Side-chain replacements in a minibinder against a flavoprotein domain-containing protein

Our target is a flavoprotein domain-containing protein, with this sequence: MKRDPLPRFAWALTGSGHFLRESLEIALRLPHTDLYLSAAAEEVLHMYNYDLDDLRRHFRIFRDNTASAAPVGLFYHGFYHTVVIAPATSNTVAKLVYGIADTLVSNIYAQAGKQRIPCIVFACDAQPEVYTEAPREWVTLYPRRIDLENTERLRSFEYTTVATTIDELRHAVEARLQCLNVSSS

We start from a minibinder of 64 residues: GEEERRRLAEEFARRLQELFRTERDPREIVRKGFEILDEIAAVSQELFDQYIAIVGRLMEEAAR

Predicted structure:
Amino acid sequence: MKRDPLPRFAWALTGSGHFLRESLEIALRLPHTDLYLSAAAEEVLHMYNYDLDDLRRHFRIFRDNTASAAPVGLFYHGFYHTVVIAPATSNTVAKLVYGIADTLVSNIYAQAGKQRIPCIVFACDAQPEVYTEAPREWVTLYPRRIDLENTERLRSFEYTTVATTIDELRHAVEARLQCLNVSSS
Amino acid sequence: GEEERRRLAEEFARRLQELFRTERDPREIVRKGFEILDEIAAVSQELFDQYIAIVGRLMEEAAR
């Protein structure tokens, strides 16, 4: 009998450095997770001194550095029970909302939808930065109205759970583990 | 080295082709194919990236 459970988490990172470490810390504690990297996420990981070789000890890693041929078979044959896109930039959210599947991350979201695989999307740009206690001399950027509208529209999608804070992300992931009767390590 | 990497890559290609020739269950093709790809990734992430596109196409054909 196979000891490792099938199916797995598919966890996508996109190009937001602000919540990258927090998102990755959650993913590192999950059993049997594959990591999907947008091209921007690879740049951000490098900027934050993450070593892909170190991450390979914990994850199978799929990179968006080839043609957009996603590993459709993994989604089609039920090898993923949950997709998480965290952190998801406003650009990523827009692609998900409009059904644009031209990148690795947007493609796996589309594939999960076709298979009714639950998806958690952490829309990390959907909160204002006005309450940051960091030095006030730094530029504070507010989300554009279209970014907020896209995030709210995504909430209406079947099988999609939208988180806008790290606590909501953590709770959504924990709810999936409870539904699957699987503990995080 | 470089020659050992090439020899291993050729061996992995043969194993993938044999898998698609002999295994008939699409779910097992996917499972076993990714086990082989995990072995390739231990040698080189670059080789893994190259072969994932090839395996993806083969798995789509097998799913028909």

Every structure and every outcome here is a prediction, with no experimental measurement of affinity behind it.

We begin on the binder's third helix with D49E, which ranks lower than the starting design. Glutamate keeps the negative charge and holds it one methylene farther from the backbone. The calculation cannot place either design on the target with confidence, so we have no contacts to explain the difference. We keep D49.

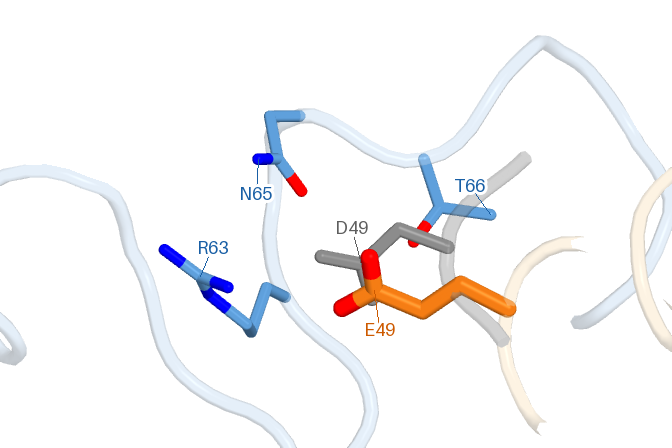
The binder's D49E replacement, with the old side chain in gray, the new one in orange, and target residues R63, N65 and T66 in blue. In every panel, a dashed line is a polar contact in that particular model; a bond that most other predictions lack is treated as absent in the text.

Next door on the same helix, F48I is expected to reduce affinity. A flat aromatic ring gives way to a smaller, branched side chain that is still hydrophobic. Perhaps size or shape matters here, but with the binding geometry uncertain before and after, that is only a guess. F48 stays.

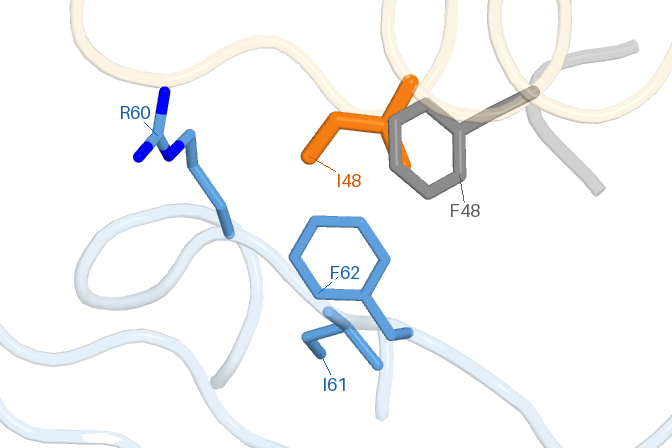
F48I on the binder, shown with target residues R60, I61 and F62.

Back at position 49, D49W is disfavored by the calculation. This replacement removes the charge and adds a bulky ring system, and the binder still finds no reliable placement. Neither a conservative change nor a drastic one has improved on aspartate, so we stay with the starting design.

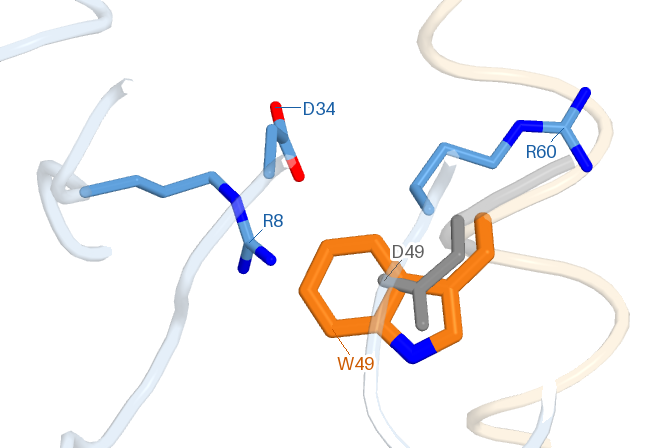
D49W, with the old binder laid onto the new pose and target residues R8, D34 and R60 drawn.

Q45M, a turn earlier on the third helix, comes out behind in the prediction. Methionine is about as long as glutamine but lacks its amide, which can both donate and accept hydrogen bonds. That polar group may be useful, although neither model is dependable enough to identify a partner for it. We retain the glutamine.

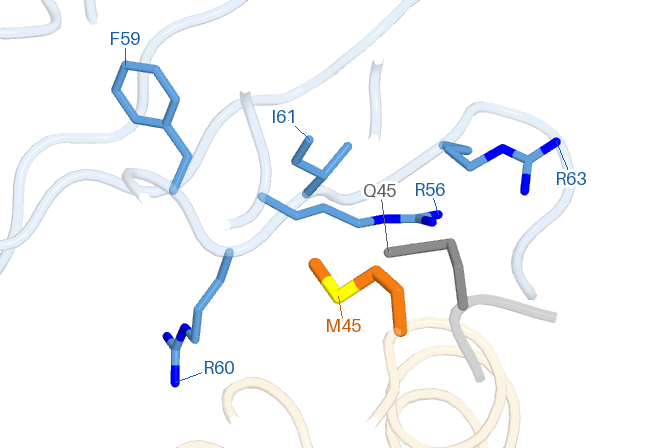
The binder's Q45M replacement among target residues R56, F59, R60, I61 and R63.

Moving to the second helix, the F34R variant is expected to be a weaker binder than the starting design. A hydrophobic ring becomes a long, flexible side chain with a positive charge. How the two proteins meet remains unresolved, so contacts cannot account for the result, and we set this replacement aside.

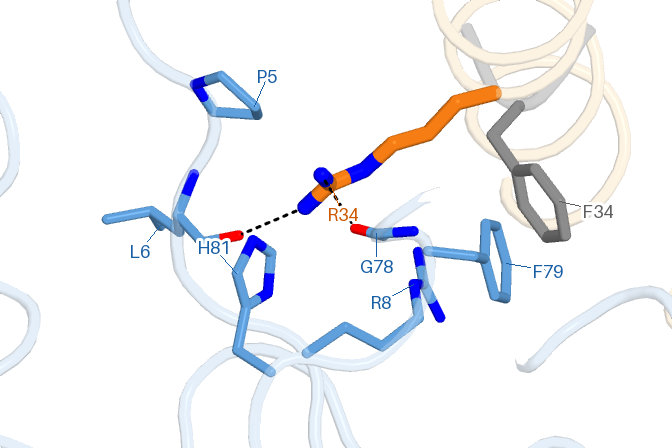
F34R, with the old binder superimposed on the new pose, near target residues including R8, G78 and F79.

Farther along the second helix, A41S ranks higher than the starting design. With alanine there was no trustworthy pose. With serine we have an interface to examine, in which the backbone of binder S41 forms a hydrogen bond to target R56. Notice that alanine has the same backbone atoms, so we cannot simply credit a bond from the new hydroxyl. A small polar residue may just suit the surroundings of an arginine better than a methyl group does. This variant becomes the best design so far.

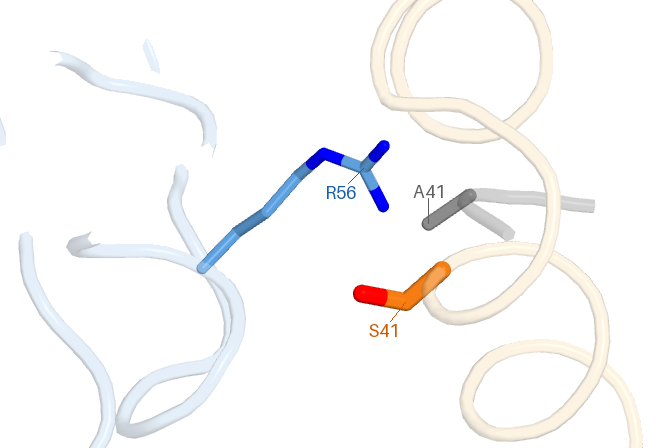
A41S on the binder, beside target residue R56.

With S41 in place, F34H is expected to enhance affinity by a large margin. The phenylalanine lay against target R60, F62 and L74. The histidine rests instead against target R8 and F79, and it hydrogen-bonds to target R60 through both its backbone and its side chain. A plausible reading is that a compact ring with polar nitrogens suits a site where arginines and an aromatic residue meet. Phenylalanine offers a ring without polarity, and arginine would bring positive charge to an already positive patch, though we tried it only before S41 was present.

The whole binder also shifts. Its F20, on the first helix, now sits against target G73, H77 and F79, while its R27 gives up a hydrogen bond to the backbone of target H77. Some of the gain may therefore arise well away from the replacement. We carry F34H forward together with A41S.

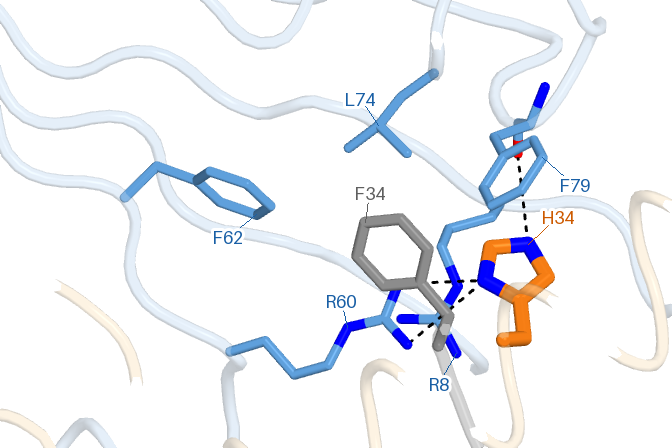
The binder's F34H replacement with target residues R8, R60, F62, L74 and F79.

P26S, near the start of the second helix, ranks about level with the best design so far. Neither proline nor serine keeps up any contact with the target. Both are common at the beginning of a helix, which may be why the exchange matters so little. The proline remains.

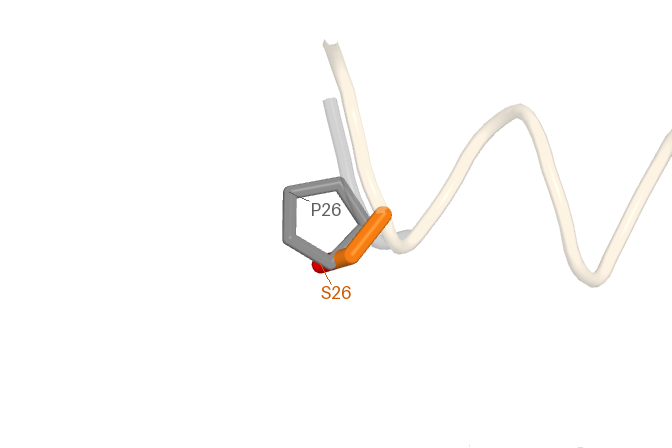
P26S on the binder, with no target residue near enough to be drawn.

Now take I40A, also on the second helix, which comes out ahead in the prediction. Neither the isoleucine nor the alanine touches the target consistently, so the contacts do not explain the gain. Alanine is a good helix former, and the smaller side chain might let the binder's helices settle together differently, but that is conjecture. The best design so far now carries F34H, I40A and A41S.

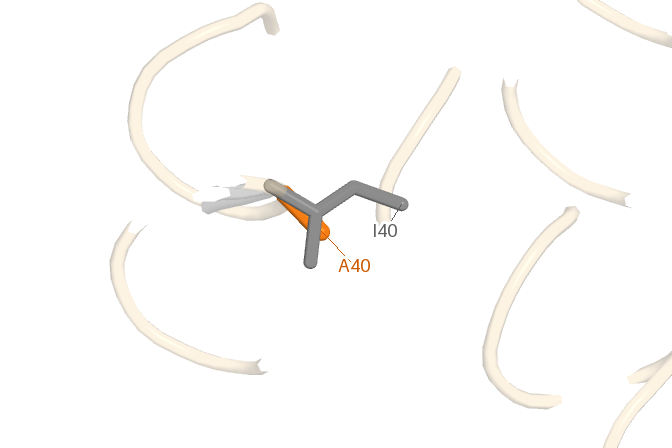
I40A on the binder, where no target residue lies within drawing distance.

On that background, D38Q is strongly disfavored by the calculation. Binder D38, a turn along the helix from H34, forms a salt bridge with target R60. Glutamine is longer and neutral, so it could still make hydrogen bonds but cannot pair its charge with the arginine. The variant no longer has a well-defined position on the target, which suggests that this salt bridge helps anchor the interface. We keep D38.

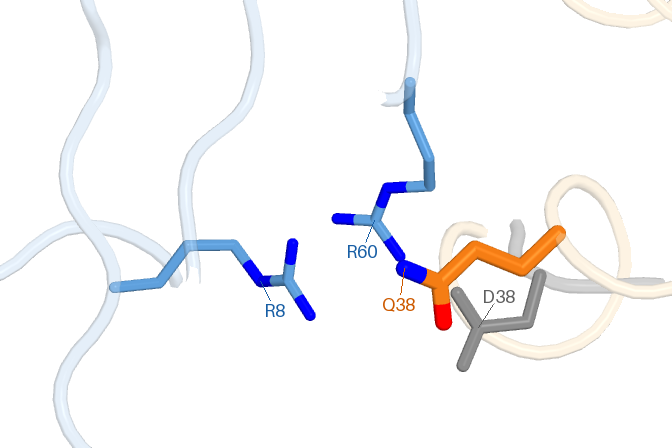
The D38Q variant laid onto the earlier design's pose, with target residues R8 and R60.

We now revisit F48I, this time in the best design so far, and it ranks far lower. Here we can see what the binder's phenylalanine does: it presses against I61 and F62 on a strand of the target. With isoleucine, confidence in the pose is lost. The shorter, branched side chain probably cannot cover that hydrophobic surface as the ring does, which would also fit its earlier result in the starting design. Again we leave it out.

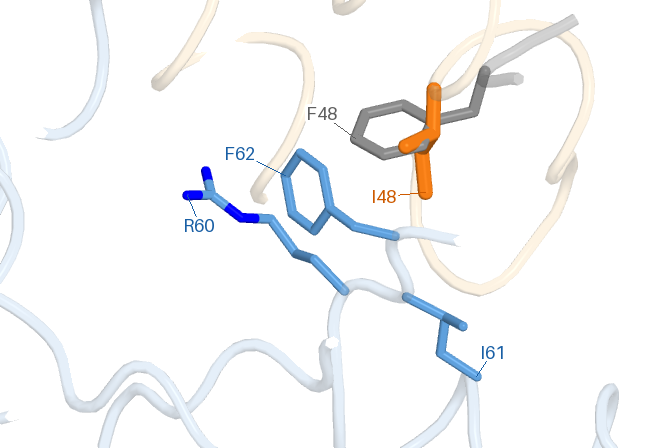
The binder's F48I replacement next to target residues R60, I61 and F62.

At the same position, F48Y is expected to give a much weaker binder. Tyrosine preserves the ring that meets target I61 and F62 and adds only a hydroxyl, yet this variant cannot be placed reliably either. The hydroxyl may be crowded, or buried without a partner. Taken together, isoleucine and tyrosine suggest a site that needs both the shape and the nonpolar tip of phenylalanine, so F48 stays.

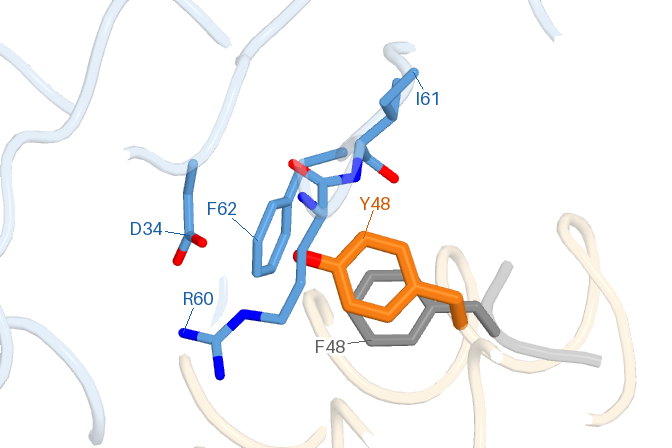
The F48Y variant overlaid on the earlier design's pose, with target residues D34, R60, I61 and F62.

G56L, farther down the third helix, comes out behind the best design so far. The glycine has no lasting contact with the target, whereas leucine reaches P71 on a target loop. Leucine against proline is reasonable hydrophobic chemistry, so that contact alone does not explain the loss. The extra bulk may interfere with how the rest of the helix sits. An added contact need not make a better design, and we keep the glycine.

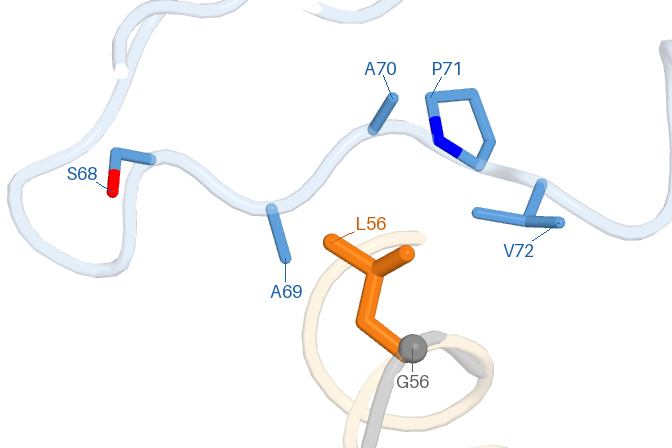
G56L on the binder, with target residues S68, A69, A70, P71 and V72.

Returning to the second helix, L37K is expected to reduce affinity sharply. Binder L37 nestles against target R60 and F79, and with lysine there the model no longer settles on a credible arrangement. Leucine can lie along both an aromatic ring and the hydrocarbon part of an arginine. Lysine probably fills that space less well while putting a positive charge beside target R60. We hold on to L37.

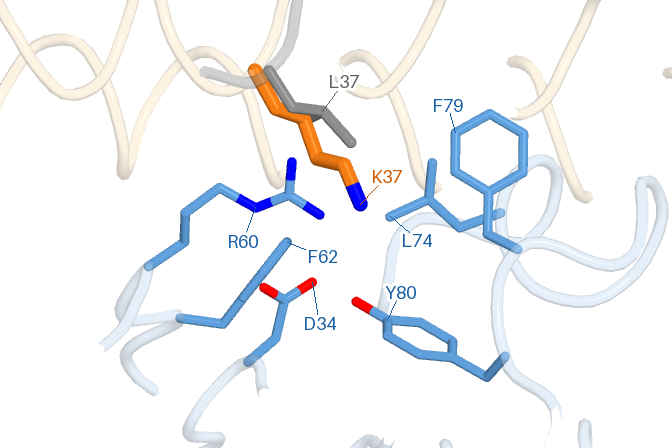
The L37K variant laid onto the earlier design's pose, among target residues including R60, F62, L74 and F79.

On the third helix, I52V ranks lower than the best design so far. Valine is just one carbon smaller, and it touches the same target residues as isoleucine, F62 and P71. But the binder moves. Its V30 gains contact with target H77, and its H34 with target L74. Meanwhile its F20 comes away from target H77 and F79, and its I29 from target H77. The exchange appears to be a poor one, and it suggests that the full length of isoleucine helps set how the whole binder sits. I52 stays.

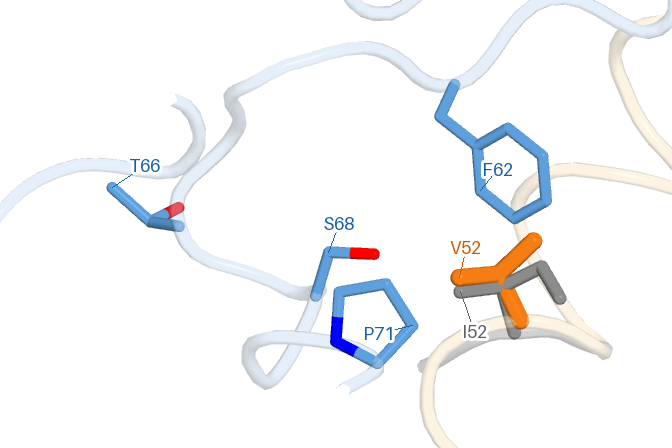
The binder's I52V replacement with target residues F62, T66, S68 and P71.

The best design overall thus combines F34H, I40A and A41S. It ranks far higher than the starting design, and its interface is predicted with confidence. Here is its sequence: GEEERRRLAEEFARRLQELFRTERDPREIVRKGHEILDEASAVSQELFDQYIAIVGRLMEEAAR

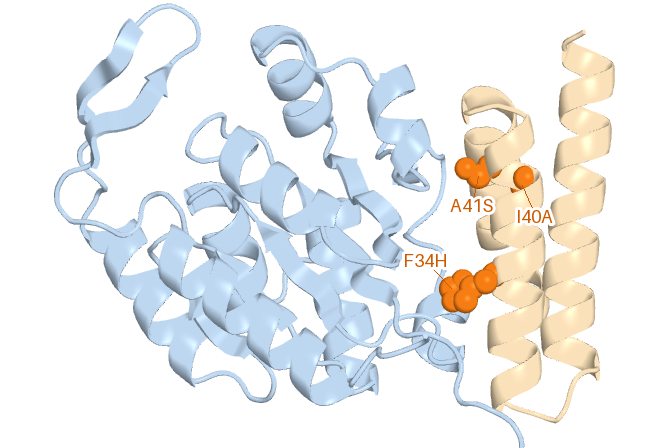
The whole final complex, with the target in pale blue, the binder in pale orange, and the side chains that differ from the start as orange spheres.

So what does this target want from a binder? The predictions favor a second helix that meets target R60 with several kinds of chemistry: a polar ring, histidine, at binder position 34, a hydrophobic leucine at 37, a negative aspartate at 38, and a small serine at 41, whose backbone also bonds to target R56. Beside them, alanine is preferred to isoleucine at 40, for reasons the contacts do not reveal.

On the binder's third helix, the predictions favor phenylalanine at 48 and isoleucine at 52, which between them cover target I61, F62 and P71. Polar residues flank them. In the final model, binder Q45 hydrogen-bonds to the backbone of target I61, and binder D49 makes a salt bridge with target R63 and a hydrogen bond to target N65. Those roles may explain why replacing either was disfavored in the starting design. Elsewhere, binder F20, I29 and V30 supply nonpolar surface for the patch formed by target P5, G73, H77 and F79, and binder R27 pairs with target D4, although none of these positions was varied.

The predictions argue against positive charge at binder positions 34 and 37, a neutral amide at 38, a branched or hydroxyl-bearing substitute at 48, a shorter side chain at 52, and the bulk of leucine at 56. They favor a binder that answers the target's arginines with acidic and hydrogen-bonding groups, and fits its hydrophobic patches with side chains of closely matched size and shape.